Fitting a nanobody to a tRNA-modifying enzyme

How do you cover a surface that mixes oily rings, charged side chains and exposed backbone? Nonpolar groups favor burial, while polar groups need new partners when they give up their water. That is the problem facing a nanobody at this site on tRNA-uridine aminocarboxypropyltransferase from Alteromonadaceae.

The target sequence is: MRQQCSTCHYPVKTCICHAVQPVSNLTEVIVLQHPKESLHAKNTVRLLQLALTKISTYVGKSADDFSPLRHKLSTDPKPTAVFYPSPDSSAISAVTSRDTTRITRVIFIDSSWKQAFGIWQNNPWLNQFTFYQLPAETTGQYHIRQSKLQHSLSTLEAVAYGLYYVEQLDPKPLVDLLCAFTQRWQTYIPVR

The starting nanobody is: QVQLQESGGGLVQAGGSLKLSCTASGLDFDDYNMGWFRQIARKKREFVASIQGPFGRTNYLDSVKGRFIISRDDAKNTLYLQMNSLKPEDTAVYYCAAGNSLWFLTRESAYDYWGQGTQVTVSS

In silico complex, binder last:
């Protein structure tokens, strides 16, 4: 039986509570999480939930699965953007800071490419919002160490840089948390 | 079980061309982003080129842009790197990589599976 930390819900051997630096984000973060990812012990969306003050996660694939979210969005309309690297997505780095501060809610997808493509295709209600993509490479001093963890690591980093572009939030606390998490997993699971 | 197998490396004179191939098995190829990385002797492995699975968007290391062309043939589960106008500084072991991350495809952390590498040597 694998023991879990009662606070962070990661295995006790990879408990990360010591590395969490709370982040007071102004922009509401919504994560659409594929059901396969919600069951993964190495799921980094949980790190976001521990660190960010304004975050909600909805598990699903179809528009019907997201009915509670769709109701929330319709009854509490706010300027909302979707981060997904589609052909029609605008570069967030090309948007002026005045225009980005008008965005008060952001939606990310936590999944593999195939899963995210399916979510994108099956949820046309997302198309009412402006789509953005992040730069292919993050600039500056922040680096992610190589890891054998799955694509969910990039969701945390994408949220960190999404908030950087939208509200100029320092990505360092989240990036440092991700680095600490990957080092814990490398120690717990032998690196190849 | 996922396997990536590079081929097409070798010795070439400066100014010459080579075409690398990487055959993939054990994965749903069109669901994966593919990348080429290289390791110059005694240096960190560096990004060379990437190509998205779903939408085919490409990225290149600045020093190879215009000289190297990444492409994929999903029917053959094969990734390619056409390397033109080769320079001695392109000498390296070239690695094929596969991952299904949505973001930051220039980083090694975006890729879960790696080949064994193929040597490219460019003589002056």
């Amino acid at each position: 039986m694998r023991q879990q930390c009662s606070t962070c819900h990661y295995p006790v051997k990879t408990c990360i509570c010591h590395a969490v630096q709370p982040v007071s984000n102004l922009t509401e973060v919504i994560v659409l999480q594929h059901p396969k990812e919600s069951l993964h012990a190495k799921n980094t969306v949980r790190l976001l939930q521990l660190a960010l003050t304004k975050i909600s996660t909805y598990v699903g694939k179809s528009a019907d699965d997201f009915s509670p979210l769709r109701h929330k969005l319709s009854t509490d309309p706010k300027p909302t953007a979707v981060f997904y690297p589609s052909p029609d997505s605008s570069a967030i780095s090309a948007v002026t800071s005045r225009d980005t501060t008008r965005i008060t809610r952001v939606i990310f997808i936590d999944s593999s490419w195939k899963q995210a493509f399916g979510i994108w295709q099956n949820n046309p209600w997302l198309n009412q919002f402006t789509f953005y993509q992040l730069p292919a490479e993050t600039t500056g001093q922040y680096h992610i160490r190589q890891s054998k963890l799955q694509h969910s690591l990039s969701t945390l980093e994408a949220v960190a840089y999404g908030l950087y572009y939208v509200e100029q939030l320092d990505p360092k606390p989240l990036v440092d948390l991700l680095c600490a998490f990957t080092q814990r997993w490398q120690t717990y699971i032998p690196v190849r | 079980q996922v396997q990536l197998q590079e081929s097409g490396g070798g010795l070439v004179q400066a100014g010459g061309s080579l075409k690398l191939s990487c055959t993939a098995s054990g994965l749903d190829f069109d669901d994966y982003n593919m990348g080429w990385f290289r390791q110059i002797a005694r240096k960190k492995r560096e990004f060379v080129a990437s190509i998205q699975g779903p939408f085919g968007r490409t990225n290149y290391l600045d020093s190879v842009k215009g000289r190297f062309i990444i492409s994929r043939d999903d029917a053959k589960n094969t990734l390619y790197l056409q390397m033109n106008s080769l320079k001695p500084e392109d000498t390296a072991v070239y690695y094929c990589a596969a991952g299904n991350s949505l973001w930051f495809l220039t980083r090694e952390s975006a890729y879960d599976y790696w080949g064994q590498g193929t040597q490219v040597t460019v003589s002056s």

All structures and effects on binding here are computed, not measured. Numbering runs sequentially along each chain, not by an antibody scheme. Swaps are always in the binder, and each candidate is made from and compared with the incumbent, the best design so far.

In the binder's CDR3 loop, F104 rests against target L134, T138, S154, E157 and A158, and T106 against target A136. Does F104L with T106V improve the fit? No, predicted binding worsens, and both are dropped. V106 meets target A136 and E137, but L104 only grazes A136, and the binder's N100 and R107 lose hydrogen bonds. Leucine probably cannot fill the ring's space, though the valine may share the blame.

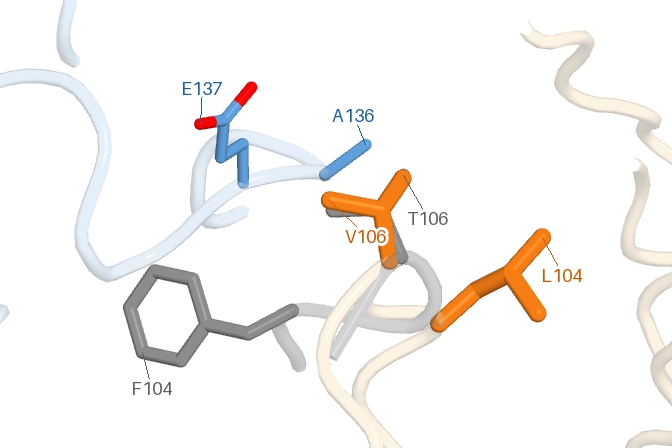
F104L and T106V by target A136 and E137, with the old binder overlaid on the new pose, old side chains gray, new ones orange and target residues blue. These views use one predicted model apiece and draw its polar contacts as dashes; a bond that most other predictions lack is treated as absent in the text.

Binder N100 forms a backbone-to-backbone hydrogen bond with target W113. Would you rate N100K as helpful, harmful or neutral? Neutral, by prediction, so the incumbent stays. Lysine keeps the bond, plausibly because it requires no particular side chain.

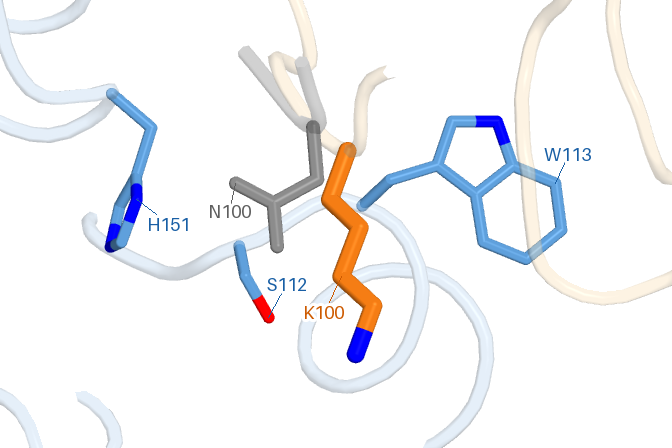
N100K beside target S112, W113 and H151.

Binder S101 touches target H151 and hydrogen-bonds to S154, while binder S109 skims target I144, Q146 and S147. Do S101K and S109D make a better or a worse binder? A better one, as modelled, and this candidate becomes the incumbent. Yet K101 only brushes target Q150, H151 and S154, and D109 hardly reaches target R145. Charge attraction might contribute, but these faint contacts do not explain the gain.

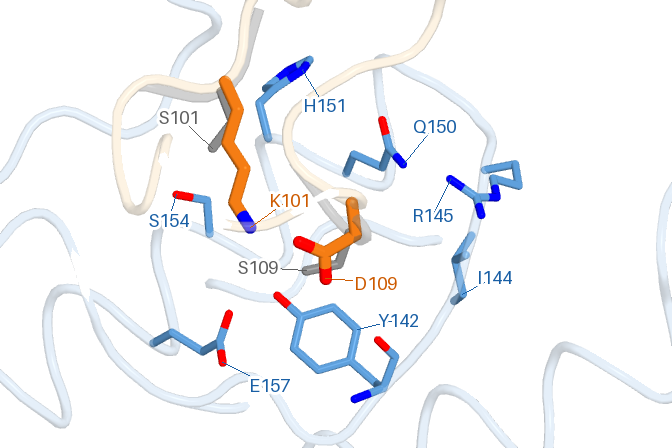
S101K and S109D near target R145, Q150, H151 and S154.

Binder N59, in CDR2, lies against target A136, and F104 against target L134, T138, E157 and A158. Does N59V with F104R raise, lower or preserve predicted binding? It lowers it sharply, and neither swap is kept. The candidate cannot be placed reliably on the target. A likely cause, not isolated here, is putting a charge where a nonpolar ring was covered.

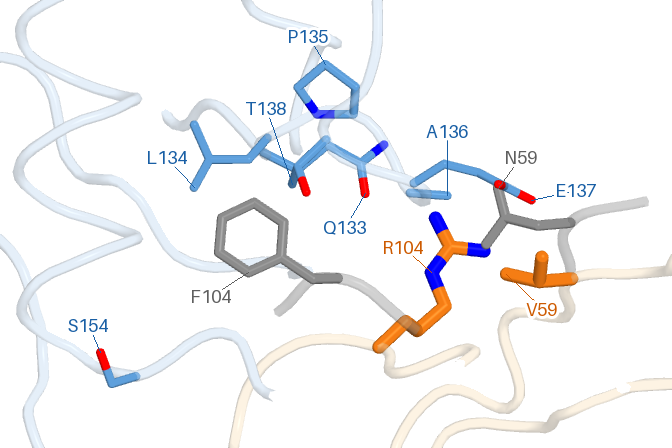
F104R and N59V with target L134, A136, T138 and S154.

Binder N100 still holds the backbone of target W113, and D109 sits at the edge of target R145. Which way do N100H and D109K shift affinity? Downward, in the prediction, so the incumbent stands. H100 keeps the backbone bond and adds target S112, while K109 bonds to the backbone of target Q150. Losses elsewhere may outweigh these gains: binder R57 releases the backbone of target P87 and S89, and F104 leaves target T138.

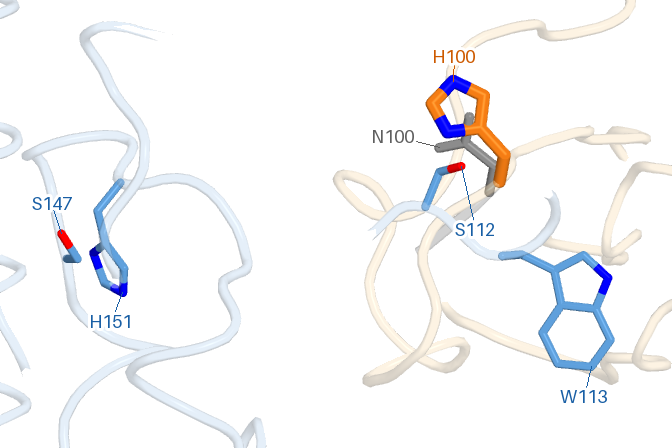
N100H near target S112, W113 and H151.

Binder R57 hydrogen-bonds to target Q133 and the backbone of S86, P87 and S89. Binder T106 bonds to the backbone of target A136 and touches A136 and E137. Does R57L with T106R improve complementarity? No, computed binding is about unchanged, and the pair is set aside. L57 leans on target S86 and P87, R106 stays against A136 and E137, and binder D30 replaces D31 in a salt bridge with target K114. Nonpolar contact may offset the missing hydrogen bonds.

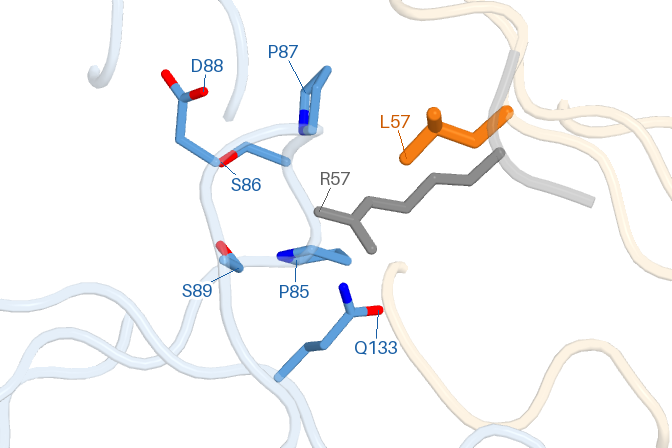
R57L beside target S86, P87, S89 and Q133.

In CDR1, binder D28 forms a salt bridge with target K114, whereas D109 merely skims target R145. Does D28G with D109Y help, hurt or do neither? The predicted effect is neutral, and neither carries forward. G28 has no lasting contact, and Y109 grazes target L149, Q150 and H151. The bridge seems dispensable, perhaps because other CDR1 aspartates lie nearby.

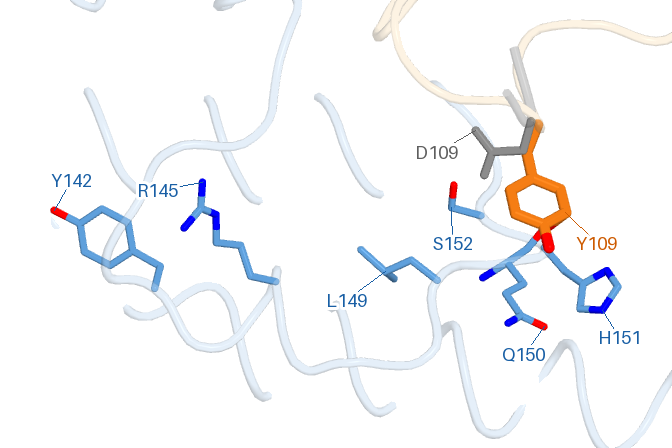
D109Y near target R145, L149, Q150 and H151.

Binder K101 lightly touches target Q150, H151 and S154. Is the binder better or worse after the reversal K101S? Neither; it is predicted to stay comparable, and the incumbent keeps K101. The serine's backbone bonds to target W113. With D109 present, the lysine appears unnecessary for the earlier gain.

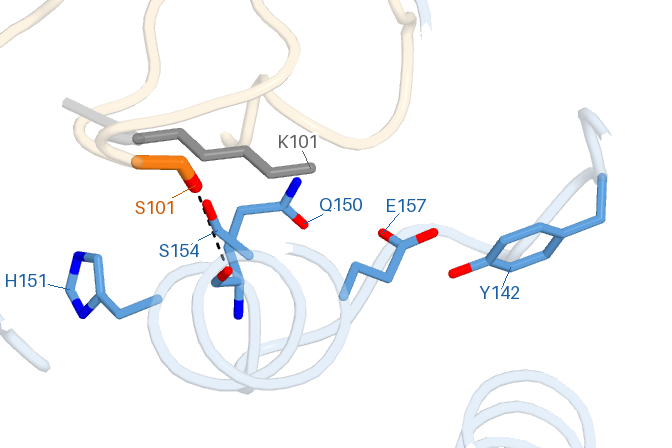
K101S beside target Q150, H151 and S154.

Binder P54, in CDR2, sits on the helix bearing target W113 and F117, and N100 bonds to the W113 backbone. Do P54L and N100D raise, lower or preserve binding? They are predicted to raise it, giving a new incumbent. L54 touches F117, while binder Q52 and G53 pick up contacts with W113. D100 keeps the backbone bond and adds target S112. CDR2 may settle more snugly, but the two swaps' contributions cannot be separated.

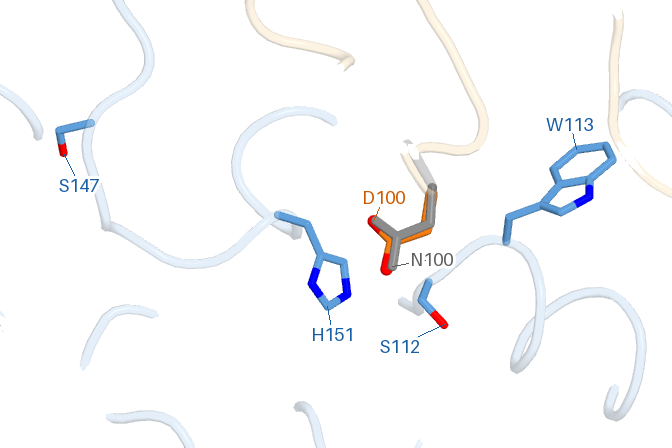
N100D with target S112, W113 and H151.

Binder D109 now just reaches target Q146. In which direction does D109S move affinity? Neither, by prediction, so D109 remains. Serine makes the same glancing contact. Both halves of the S101K and S109D pair have now been undone separately without clear cost, so neither can claim that gain alone.

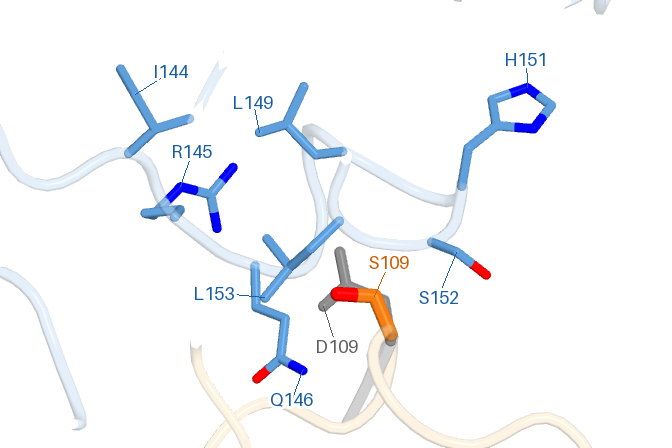
D109S near target I144, R145 and Q146.

Binder F104 nestles against target L134, E157 and A158. Does F104S improve the interface? No, predicted binding is far worse, and the swap is discarded. No dependable bound arrangement emerges. This single swap isolates the importance of F104, probably because a small polar side chain leaves its largely nonpolar space empty.

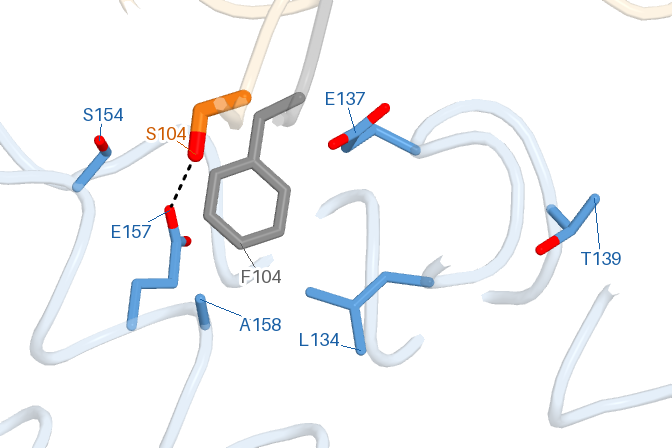
F104S with target L134, S154, E157 and A158.

Binder W103 lies among target F83, Y84, P85, Q133, L134 and A158, and R57 bonds to target Q133 and the S86 backbone. How would you rate R57Y with W103Y? It hurts badly in the prediction, and the incumbent holds. Y57 bonds to the backbone of target S86 and P87 but loses Q133. Y103 bonds to the backbone of target F83 and I109 and touches L134, S154, T155 and A158, but leaves Y84, P85 and Q133. New hydrogen bonds may be poor payment for tryptophan's broad face, although either swap could contribute.

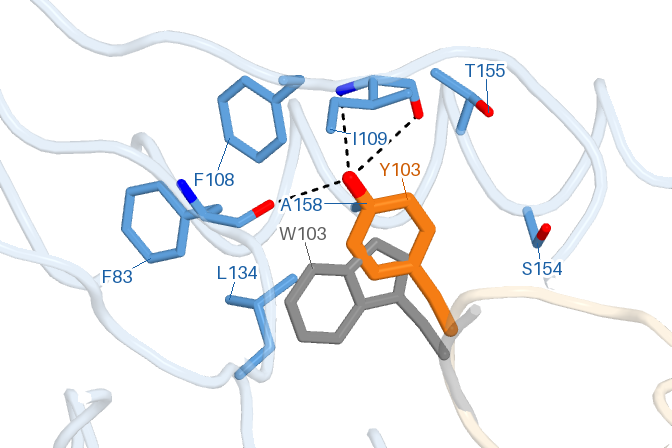
W103Y among target F83, I109, L134 and A158.

Binder L54 rests on target F117. Does L54Y yield a better or a worse binder? A better one, as computed, and it takes over as incumbent. Y54 spans target W113, K114 and F117, and binder N33 gains a hydrogen bond to W113. The larger, flat ring likely suits this helix, covering both its aromatic groups and the lysine's hydrocarbon stem.

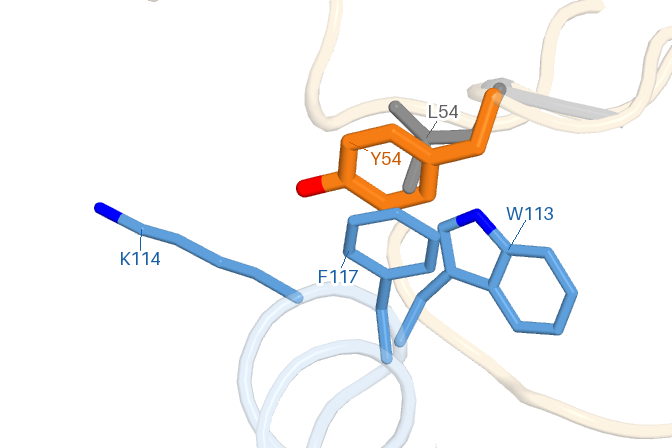
L54Y beside target W113, K114 and F117.

Binder F55 fits between the target's Y84 to P87 loop and its helical W113, F117 and W120. Binder R107 touches target H143 and forms a salt bridge with E157. Does F55W with R107N raise, lower or preserve binding? It lowers predicted binding greatly, and both are rejected. W55 keeps most neighbors and hydrogen-bonds to Y84, but loses P85, while N107 only skims target R145 and L153. The missing salt bridge and crowding by the larger ring are both plausible causes.

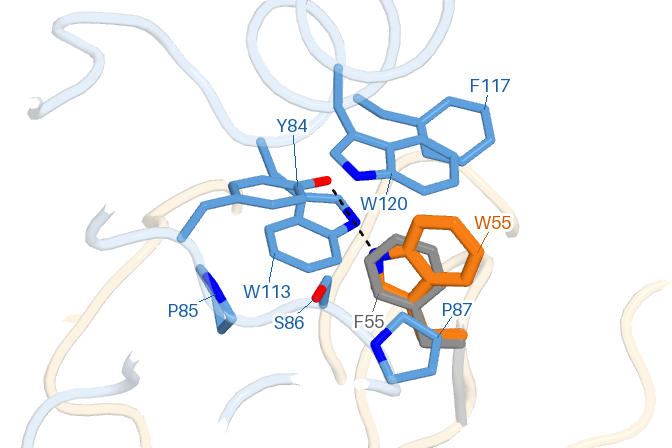
F55W among target Y84, P87, W113, F117 and W120.

With binder F55 still seated between that loop and helix, which way does F55M send affinity? Downward is the prediction, so phenylalanine stays. M55 finds no stable contact, and neighboring G53 and Y54 lose their contacts with target W113 and K114, respectively. Being nonpolar is apparently insufficient here; a rigid ring may also steady CDR2.

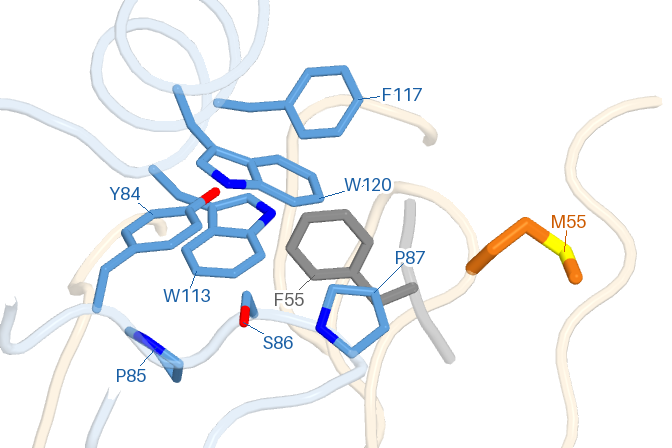
F55M with target Y84, P85, W113, F117 and W120.

Binder D31 lies against target K114 and pairs with its charge, while Y54 covers target W113, K114 and F117. Does D31L with Y54G improve complementarity? No, modelled binding worsens, and the incumbent is unchanged. L31 touches K114 without a salt bridge, and G54 scarcely meets F117. Losing the ring is a likely cause, though the leucine is not tested alone.

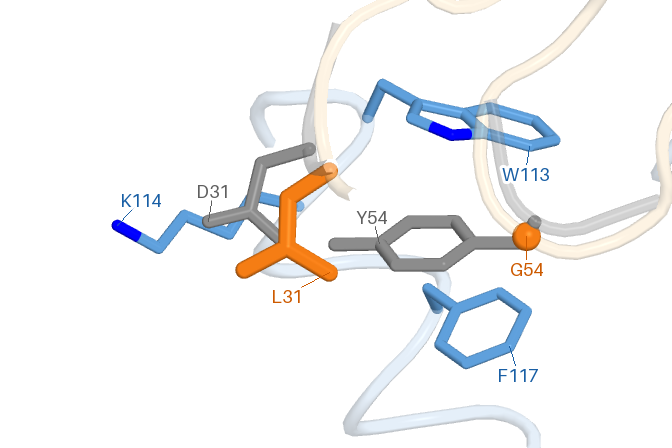
D31L and Y54G near target W113, K114 and F117.

Binder D31 therefore still bridges to target K114. Is D31S helpful, harmful or neutral? It is predicted to be neutral, and D31 is retained. S31 still touches K114, and binder D28 takes up the salt bridge. This suggests that the aspartates can stand in for one another, and points toward Y54G in the previous loss.

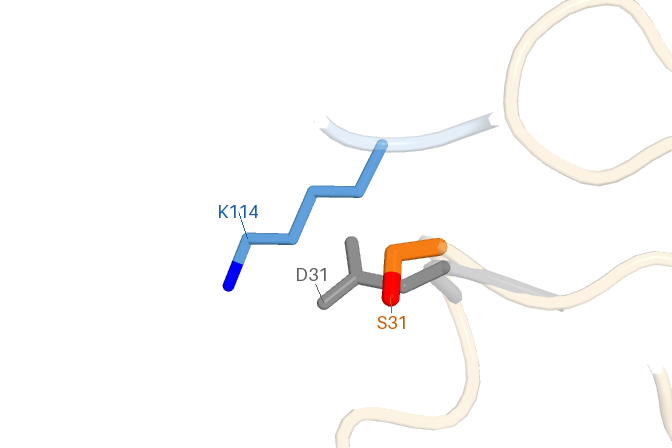
D31S beside target K114.

The overall best design carries P54Y, N100D, S101K and S109D. It is predicted to bind far better than the start, with a confidently modelled interface.

Its sequence is: QVQLQESGGGLVQAGGSLKLSCTASGLDFDDYNMGWFRQIARKKREFVASIQGYFGRTNYLDSVKGRFIISRDDAKNTLYLQMNSLKPEDTAVYYCAAGDKLWFLTREDAYDYWGQGTQVTVSS

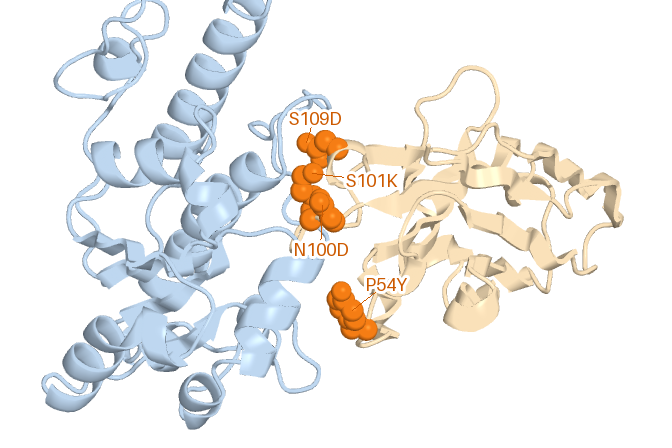
The whole final complex, target pale blue and binder pale orange, with side chains that differ from the start as orange spheres.

What does this target want from a binder? The predictions favor aromatic side chains of particular shapes: binder Y54 across target W113, K114 and F117, binder F55 between that helix and the Y84 to P87 loop, and binder F104 against target L134, E157 and A158. They also favor keeping the broad ring of W103 and the salt bridge from R107 to target E157, though that evidence comes from paired swaps.

Around this core, the predictions are more permissive. Binder position 100 holds the backbone of target W113 with every side chain tried, and aspartate belongs to the best combination. An acid in CDR1 can pair with target K114 from several positions, while binder positions 57, 101, 106 and 109 tolerate some change. Avoid replacing the rings at 54, 55 and 104 with small or flexible side chains, putting a charge at 104, or assuming that a new hydrogen bond will repay lost aromatic contact.